Designing an antibody Fv against diphthamide biosynthesis protein 3

The target is diphthamide biosynthesis protein 3: MPVSFYDEIELEDMSYDDEKDVFHYPCPCGDRFEITRQQLKDAEDVARCPSCSLIIRVVFDPIDFEDGDEDEAPVNTIDVASQAVAAAA

The starting Fv, with each chain numbered sequentially: VH: QVQLEQSGAEVKKPGSSVKVSCKASGPGSRKLYLSWVRQAPGQGLEWMGRINLRYGRPNYAQKFQGRVTFTADKSTATSYMELRSLKSEDTAVYYCARDSRGAEPPGLDVWGLGTTVTVSS VL: DIVMTQSPLSLPVIPGEPASISCRSSQSLLVIEDISLLDWYLQKPGQSPQLLIYLASNRLSGVPDRFSGSGSGTDFTLTISRVEAEDVGVYYCLQDFNRLSITFGGGTKLEIK

All structures and binding outcomes here are computed by a predictive model rather than measured.

Problem. Does heavy Tyr55Lys reduce the binder's predicted affinity for the target?

Solution. Yes, predicted affinity falls sharply. In CDR-H2, heavy Tyr55 rests against target Glu10 and Glu12 and hydrogen bonds to the latter. With lysine, no reliable binding pose emerges. Its charge should suit these glutamates, so what it lacks may be the ring's broad, flat surface. The starting Fv remains the working design.

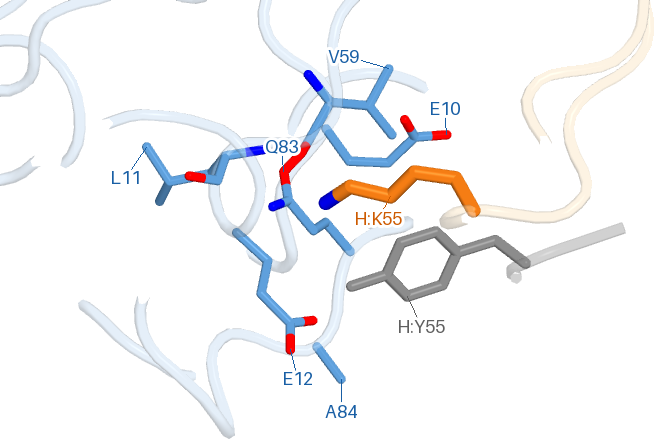
Heavy Tyr55Lys laid onto the earlier pose, with the old side chain gray, the new one orange, and target residues including Glu10 and Glu12 blue. Here and below, any dashes link polar atoms that lie close in one sampled model; the text follows the consensus of the predictions, so the two can differ.

Problem. What is the predicted effect of light Arg99Met on binding?

Solution. Negative, and strongly so. Light Arg99 in CDR-L3 lies along target Tyr6 and Asp7, forming a backbone hydrogen bond with the first and a salt bridge with the second. The variant cannot be placed with confidence and is dropped. Methionine probably fails to reproduce arginine's overall fit, though no single contact can be blamed.

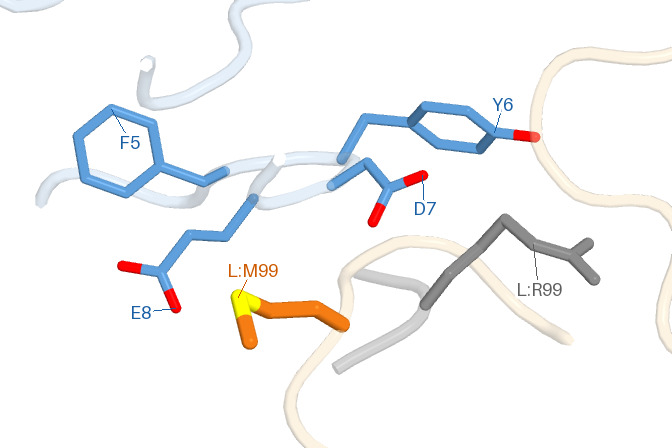
Light Arg99Met beside target Phe5, Tyr6, Asp7 and Glu8.

Problem. Is the light Ile32Leu variant predicted to bind more strongly or more weakly than the working design?

Solution. Far more weakly, by prediction, so isoleucine stays. Light Ile32 in CDR-L1 sits against target Cys29, whereas leucine leaves the complex uncertain. The two side chains are equal in size and both nonpolar, which suggests that the position of the branch matters.

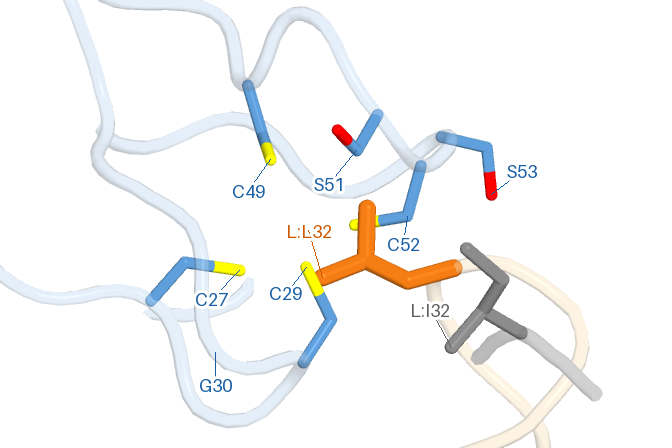
Light Ile32Leu laid onto the earlier pose, near target Cys29, Ser51 and Cys52.

Problem. Does light Leu37Arg reduce predicted affinity?

Solution. Yes, the modelled loss is large, and leucine is retained. Light Leu37 in CDR-L1 contacts the rings of target Tyr6 and Pro28. Arginine yields no dependable pose, plausibly because a long, charged side chain is hard to bury against this largely nonpolar surface.

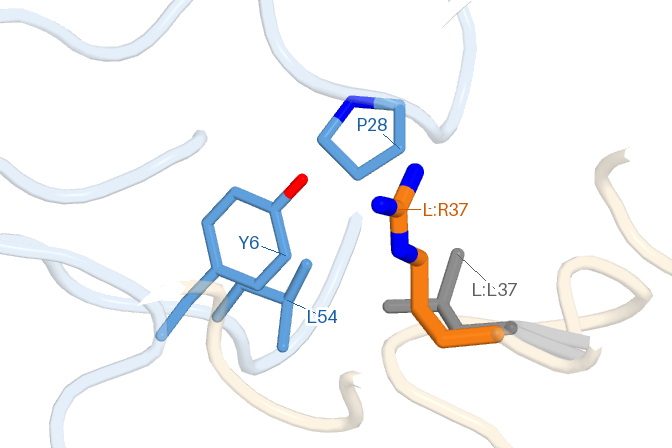
Light Leu37Arg laid onto the earlier pose, near target Tyr6, Pro28 and Leu54.

Problem. How is heavy Arg50Glu expected to affect binding?

Solution. Neutral is the prediction, and the working design stands. Heavy Arg50 in CDR-H2 forms a salt bridge with target Asp7 and a hydrogen bond to the backbone of target Glu8. Glutamate instead puts a like charge near Asp7, and heavy Asn59 loses its bond to Glu8. Neighbours may compensate: heavy Arg57 takes up the Glu8 backbone, and heavy Arg101 settles against Asp7.

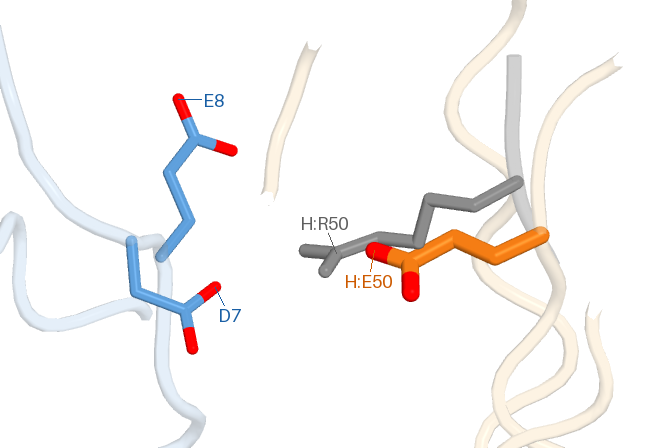
Heavy Arg50Glu beside target Asp7 and Glu8.

Problem. Is light Val31Glu a stronger or weaker predicted binder than the working design?

Solution. Much weaker in the model, so it is set aside. Light Val31 in CDR-L1 nestles against target Cys52 and Leu54, and with glutamate no trustworthy complex forms. A carboxylate buried here would probably give up water without finding a partner.

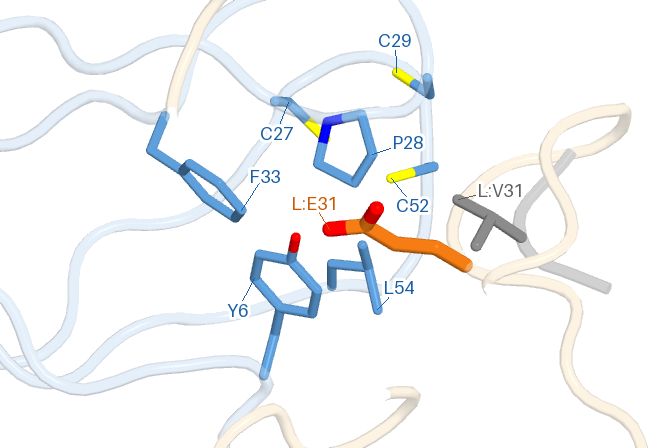
Light Val31Glu laid onto the earlier pose, near target Pro28, Cys29, Cys52 and Leu54.

Problem. Does heavy Arg50Leu reduce predicted affinity?

Solution. No, computed affinity seems steady. Leucine gives up arginine's bonds to target Asp7 and Glu8 and makes no lasting contact of its own. The bond from heavy Asn59 to Glu8 and the salt bridge from light Arg99 to Asp7 also disappear. These polar links thus appear dispensable, but with nothing gained, arginine stays.

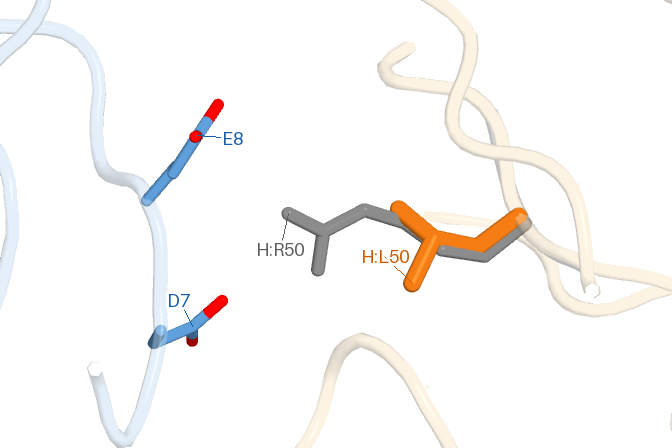
Heavy Arg50Leu beside target Asp7 and Glu8.

Problem. What is the predicted effect of light Phe97Asn?

Solution. Negative, by a wide margin, and the mutation is discarded. Light Phe97 in CDR-L3 only grazes target Tyr6, yet the variant has no convincing pose. Direct contacts do not explain this; the ring may support the surrounding binding loops.

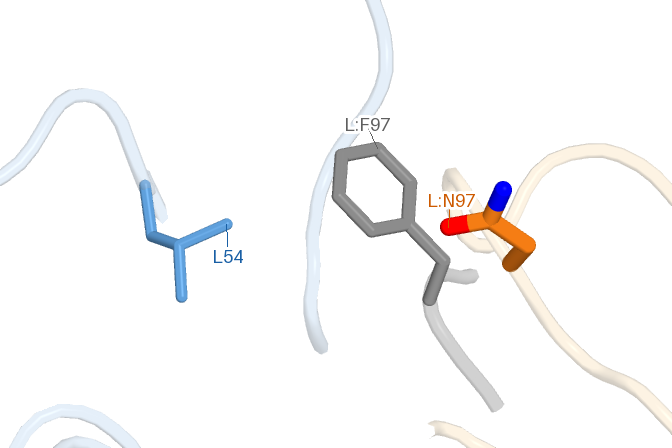
Light Phe97Asn with target Leu54.

Problem. Is light Val31Ile a stronger or weaker predicted binder than the working design?

Solution. Stronger, the model predicts. Valine contacts target Cys52 and Leu54, while isoleucine contacts Pro28, Cys29 and Leu54. Its extra carbon seems to fill more of the nonpolar space between the two target loops while preserving the branch near the backbone. Light Val31Ile enters the working design.

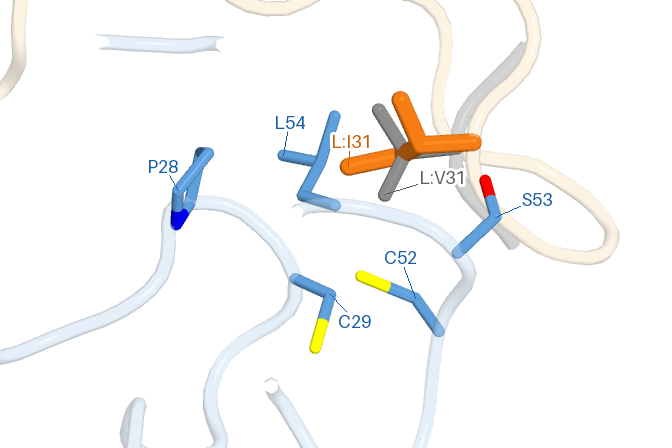
Light Val31Ile among target Pro28, Cys29, Cys52 and Leu54.

Problem. Does heavy Asn52Arg reduce predicted affinity?

Solution. Yes, modelled affinity decreases, so asparagine remains. Heavy Asn52 in CDR-H2 lies against target Glu10 and hydrogen bonds to both Glu10 and Asp13. Arginine keeps the packing and forms salt bridges to both acids, so the contacts alone do not account for the loss. Its bulk may strain a site that suits a short amide.

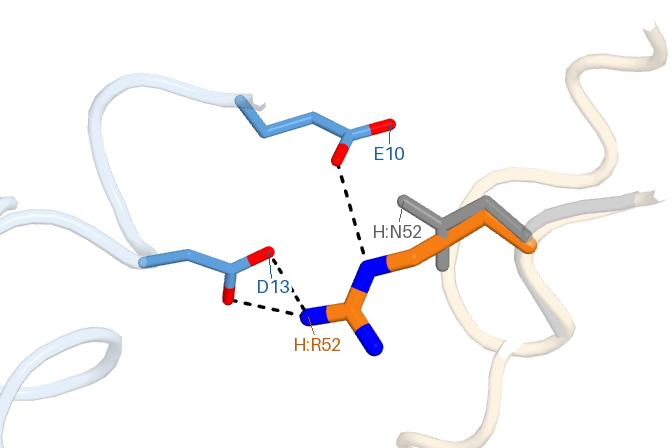
Heavy Asn52Arg near target Glu10 and Asp13, with the old binder laid onto the new pose.

Problem. What is the expected effect of heavy Tyr55Arg?

Solution. Neutral in the prediction, and tyrosine is kept. Both side chains lie across target Glu10 and Glu12, and arginine adds a salt bridge to Glu12. Given the result with lysine, charge alone seems insufficient; arginine's flat guanidinium group may stand in for the ring.

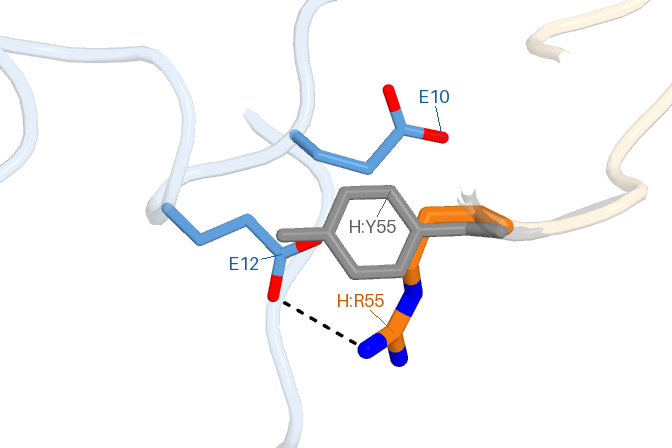
Heavy Tyr55Arg near target Glu10 and Glu12, with the old binder laid onto the new pose.

Problem. Is heavy Arg101Tyr a stronger or weaker predicted binder than the working design?

Solution. Neither: it is predicted to be about on par and is not adopted. Heavy Arg101 in CDR-H3 forms a salt bridge with target Asp7, whereas tyrosine leans on target Ile9 and Tyr25. The new packing may roughly repay the lost charge pair.

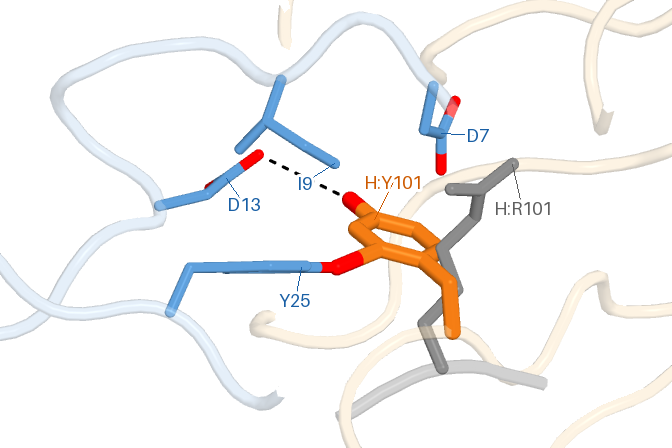
Heavy Arg101Tyr among target Asp7, Ile9, Asp13 and Tyr25.

Problem. Does light Leu55Phe reduce predicted affinity?

Solution. No, modelled affinity holds about level, and leucine stays. Light Leu55 in CDR-L2 scarcely reaches target Pro28, while phenylalanine makes fuller contact. Meanwhile, light Ile32 shifts from target Cys52 to Cys29. Added packing at this apparently peripheral position seems to count for little.

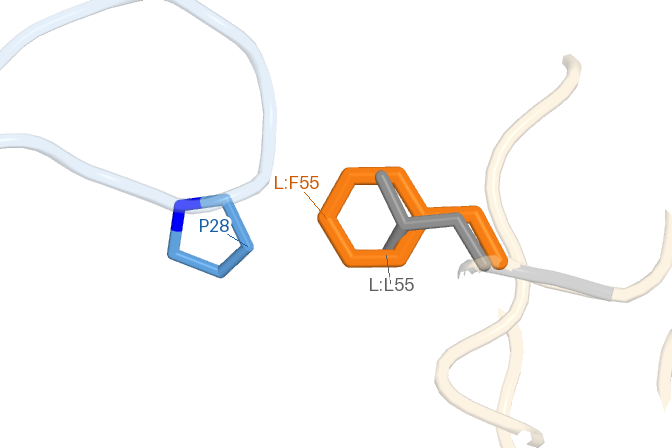
Light Leu55Phe beside target Pro28.

Problem. What is the predicted effect of light Ile31Ser?

Solution. Negative, and severely so. Isoleucine spans target Pro28, Cys29 and Leu54, but small, polar serine leaves the binder without a reliable placement. Together with the glutamate result, this suggests that the position needs nonpolar bulk. Light Ile31 is retained.

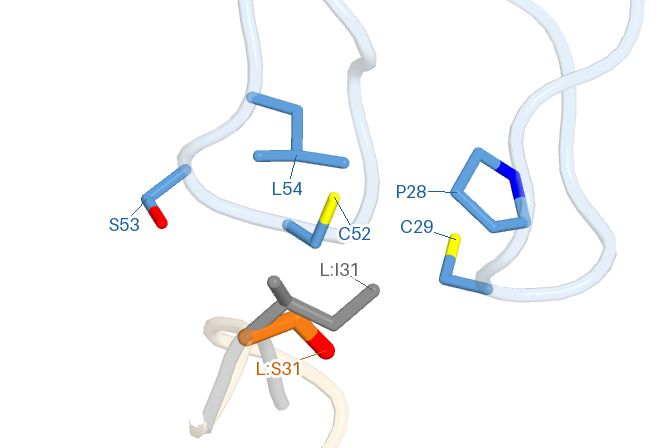
Light Ile31Ser laid onto the earlier pose, near target Pro28, Cys29 and Leu54.

Problem. Is light Leu37Val a stronger or weaker predicted binder than the working design?

Solution. Far weaker by prediction, so it is dropped. Leucine reaches target Tyr6 and Pro28, while the valine variant finds no well-defined pose. Valine is nonpolar but probably too short. Since arginine also fares badly, both size and chemistry appear to matter here.

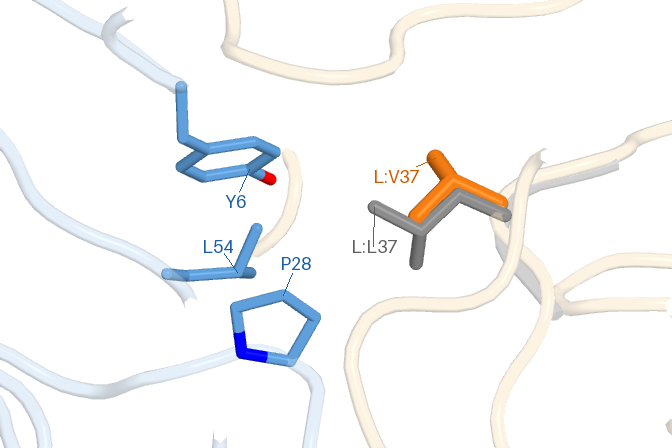
Light Leu37Val laid onto the earlier pose, near target Tyr6, Pro28 and Leu54.

Problem. Does heavy Ala103Asp reduce predicted affinity?

Solution. No, predicted affinity increases. At this CDR-H3 position, alanine and aspartate both merely brush target Pro26, and light Arg99 loses its salt bridge to target Asp7. The contacts leave the gain unexplained, though an effect on loop shape is possible. Heavy Ala103Asp joins light Val31Ile in the working design.

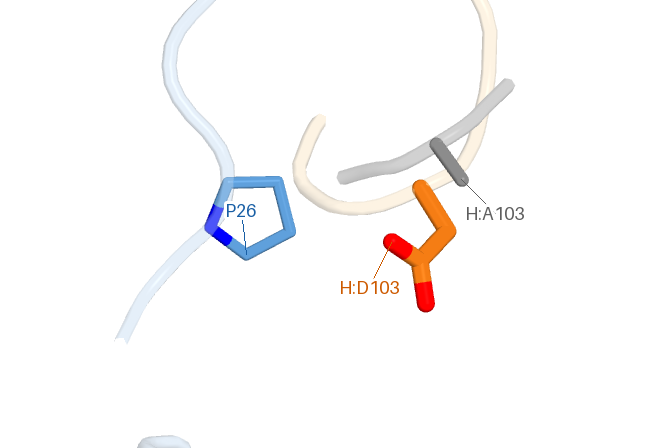
Heavy Ala103Asp beside target Pro26.

Problem. What is the computed effect of light Asp96Gly?

Solution. Neutral, so the working design is unchanged. Either residue at this CDR-L3 position has only glancing contact with target Tyr6, suggesting that the side chain contributes little. Heavy Gly102 gains a backbone hydrogen bond to target Tyr25, without evident benefit.

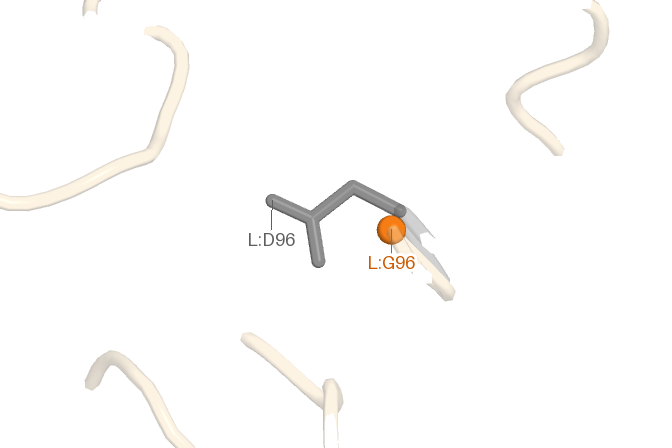
Light Asp96Gly, with no target residue close enough to be drawn.

Problem. Is light Ile35Val a stronger or weaker predicted binder than the working design?

Solution. Neither; the two are modelled as roughly equal, and isoleucine stays. Light Ile35 in CDR-L1 rests on target Cys29, while the shorter valine just skims Pro28 and Cys29. This contact appears more forgiving than those of its neighbours in the loop.

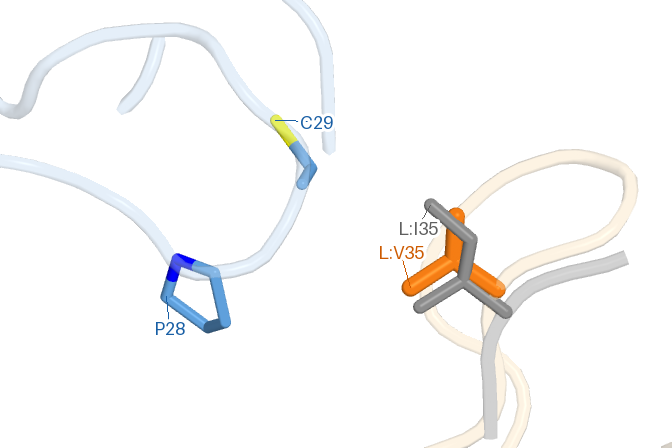
Light Ile35Val beside target Pro28 and Cys29.

The best design overall carries light Val31Ile and heavy Ala103Asp: VH: QVQLEQSGAEVKKPGSSVKVSCKASGPGSRKLYLSWVRQAPGQGLEWMGRINLRYGRPNYAQKFQGRVTFTADKSTATSYMELRSLKSEDTAVYYCARDSRGDEPPGLDVWGLGTTVTVSS VL: DIVMTQSPLSLPVIPGEPASISCRSSQSLLIIEDISLLDWYLQKPGQSPQLLIYLASNRLSGVPDRFSGSGSGTDFTLTISRVEAEDVGVYYCLQDFNRLSITFGGGTKLEIK

It is predicted to bind far better than the starting Fv, although confidence in its modelled interface is only moderate.

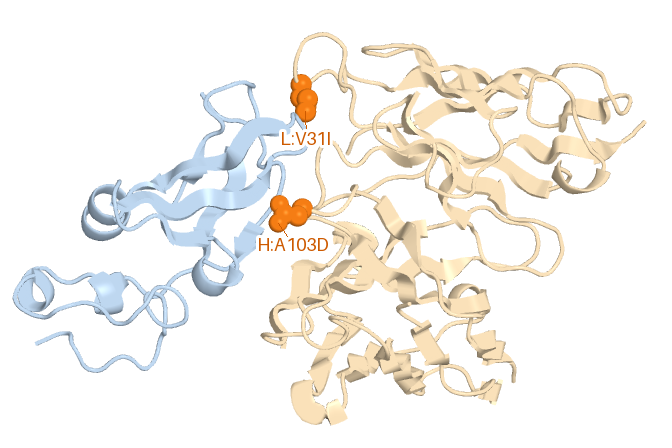
The final complex, with the target pale blue, the binder pale orange, and the side chains of light Val31Ile and heavy Ala103Asp as orange spheres.

Above all, the predictions favor a close nonpolar fit between CDR-L1 and the target surface formed by Tyr6, Pro28, Cys29, Cys52 and Leu54. Among the residues tried, that means isoleucine at light 31 and 32 and leucine at light 37. They disfavor charged or undersized side chains at light 31 and 37, and even a shifted branch at light 32. In CDR-L3, they favor keeping light Arg99 against target Tyr6 and Asp7, and keeping light Phe97 despite its slight contact.

Along the target's acidic stretch from Asp7 to Asp13, the predictions favor compact asparagine at heavy 52 and a flat-ended side chain, tyrosine or arginine, at heavy 55. They give no support to adding positive charge for its own sake: lysine at heavy 55 and arginine at heavy 52 both lower predicted affinity, while aspartate at heavy 103 raises it for reasons that remain unclear. Heavy 50 and 101 and light 35, 55 and 96 tolerate the mutations tried, without predicted gain.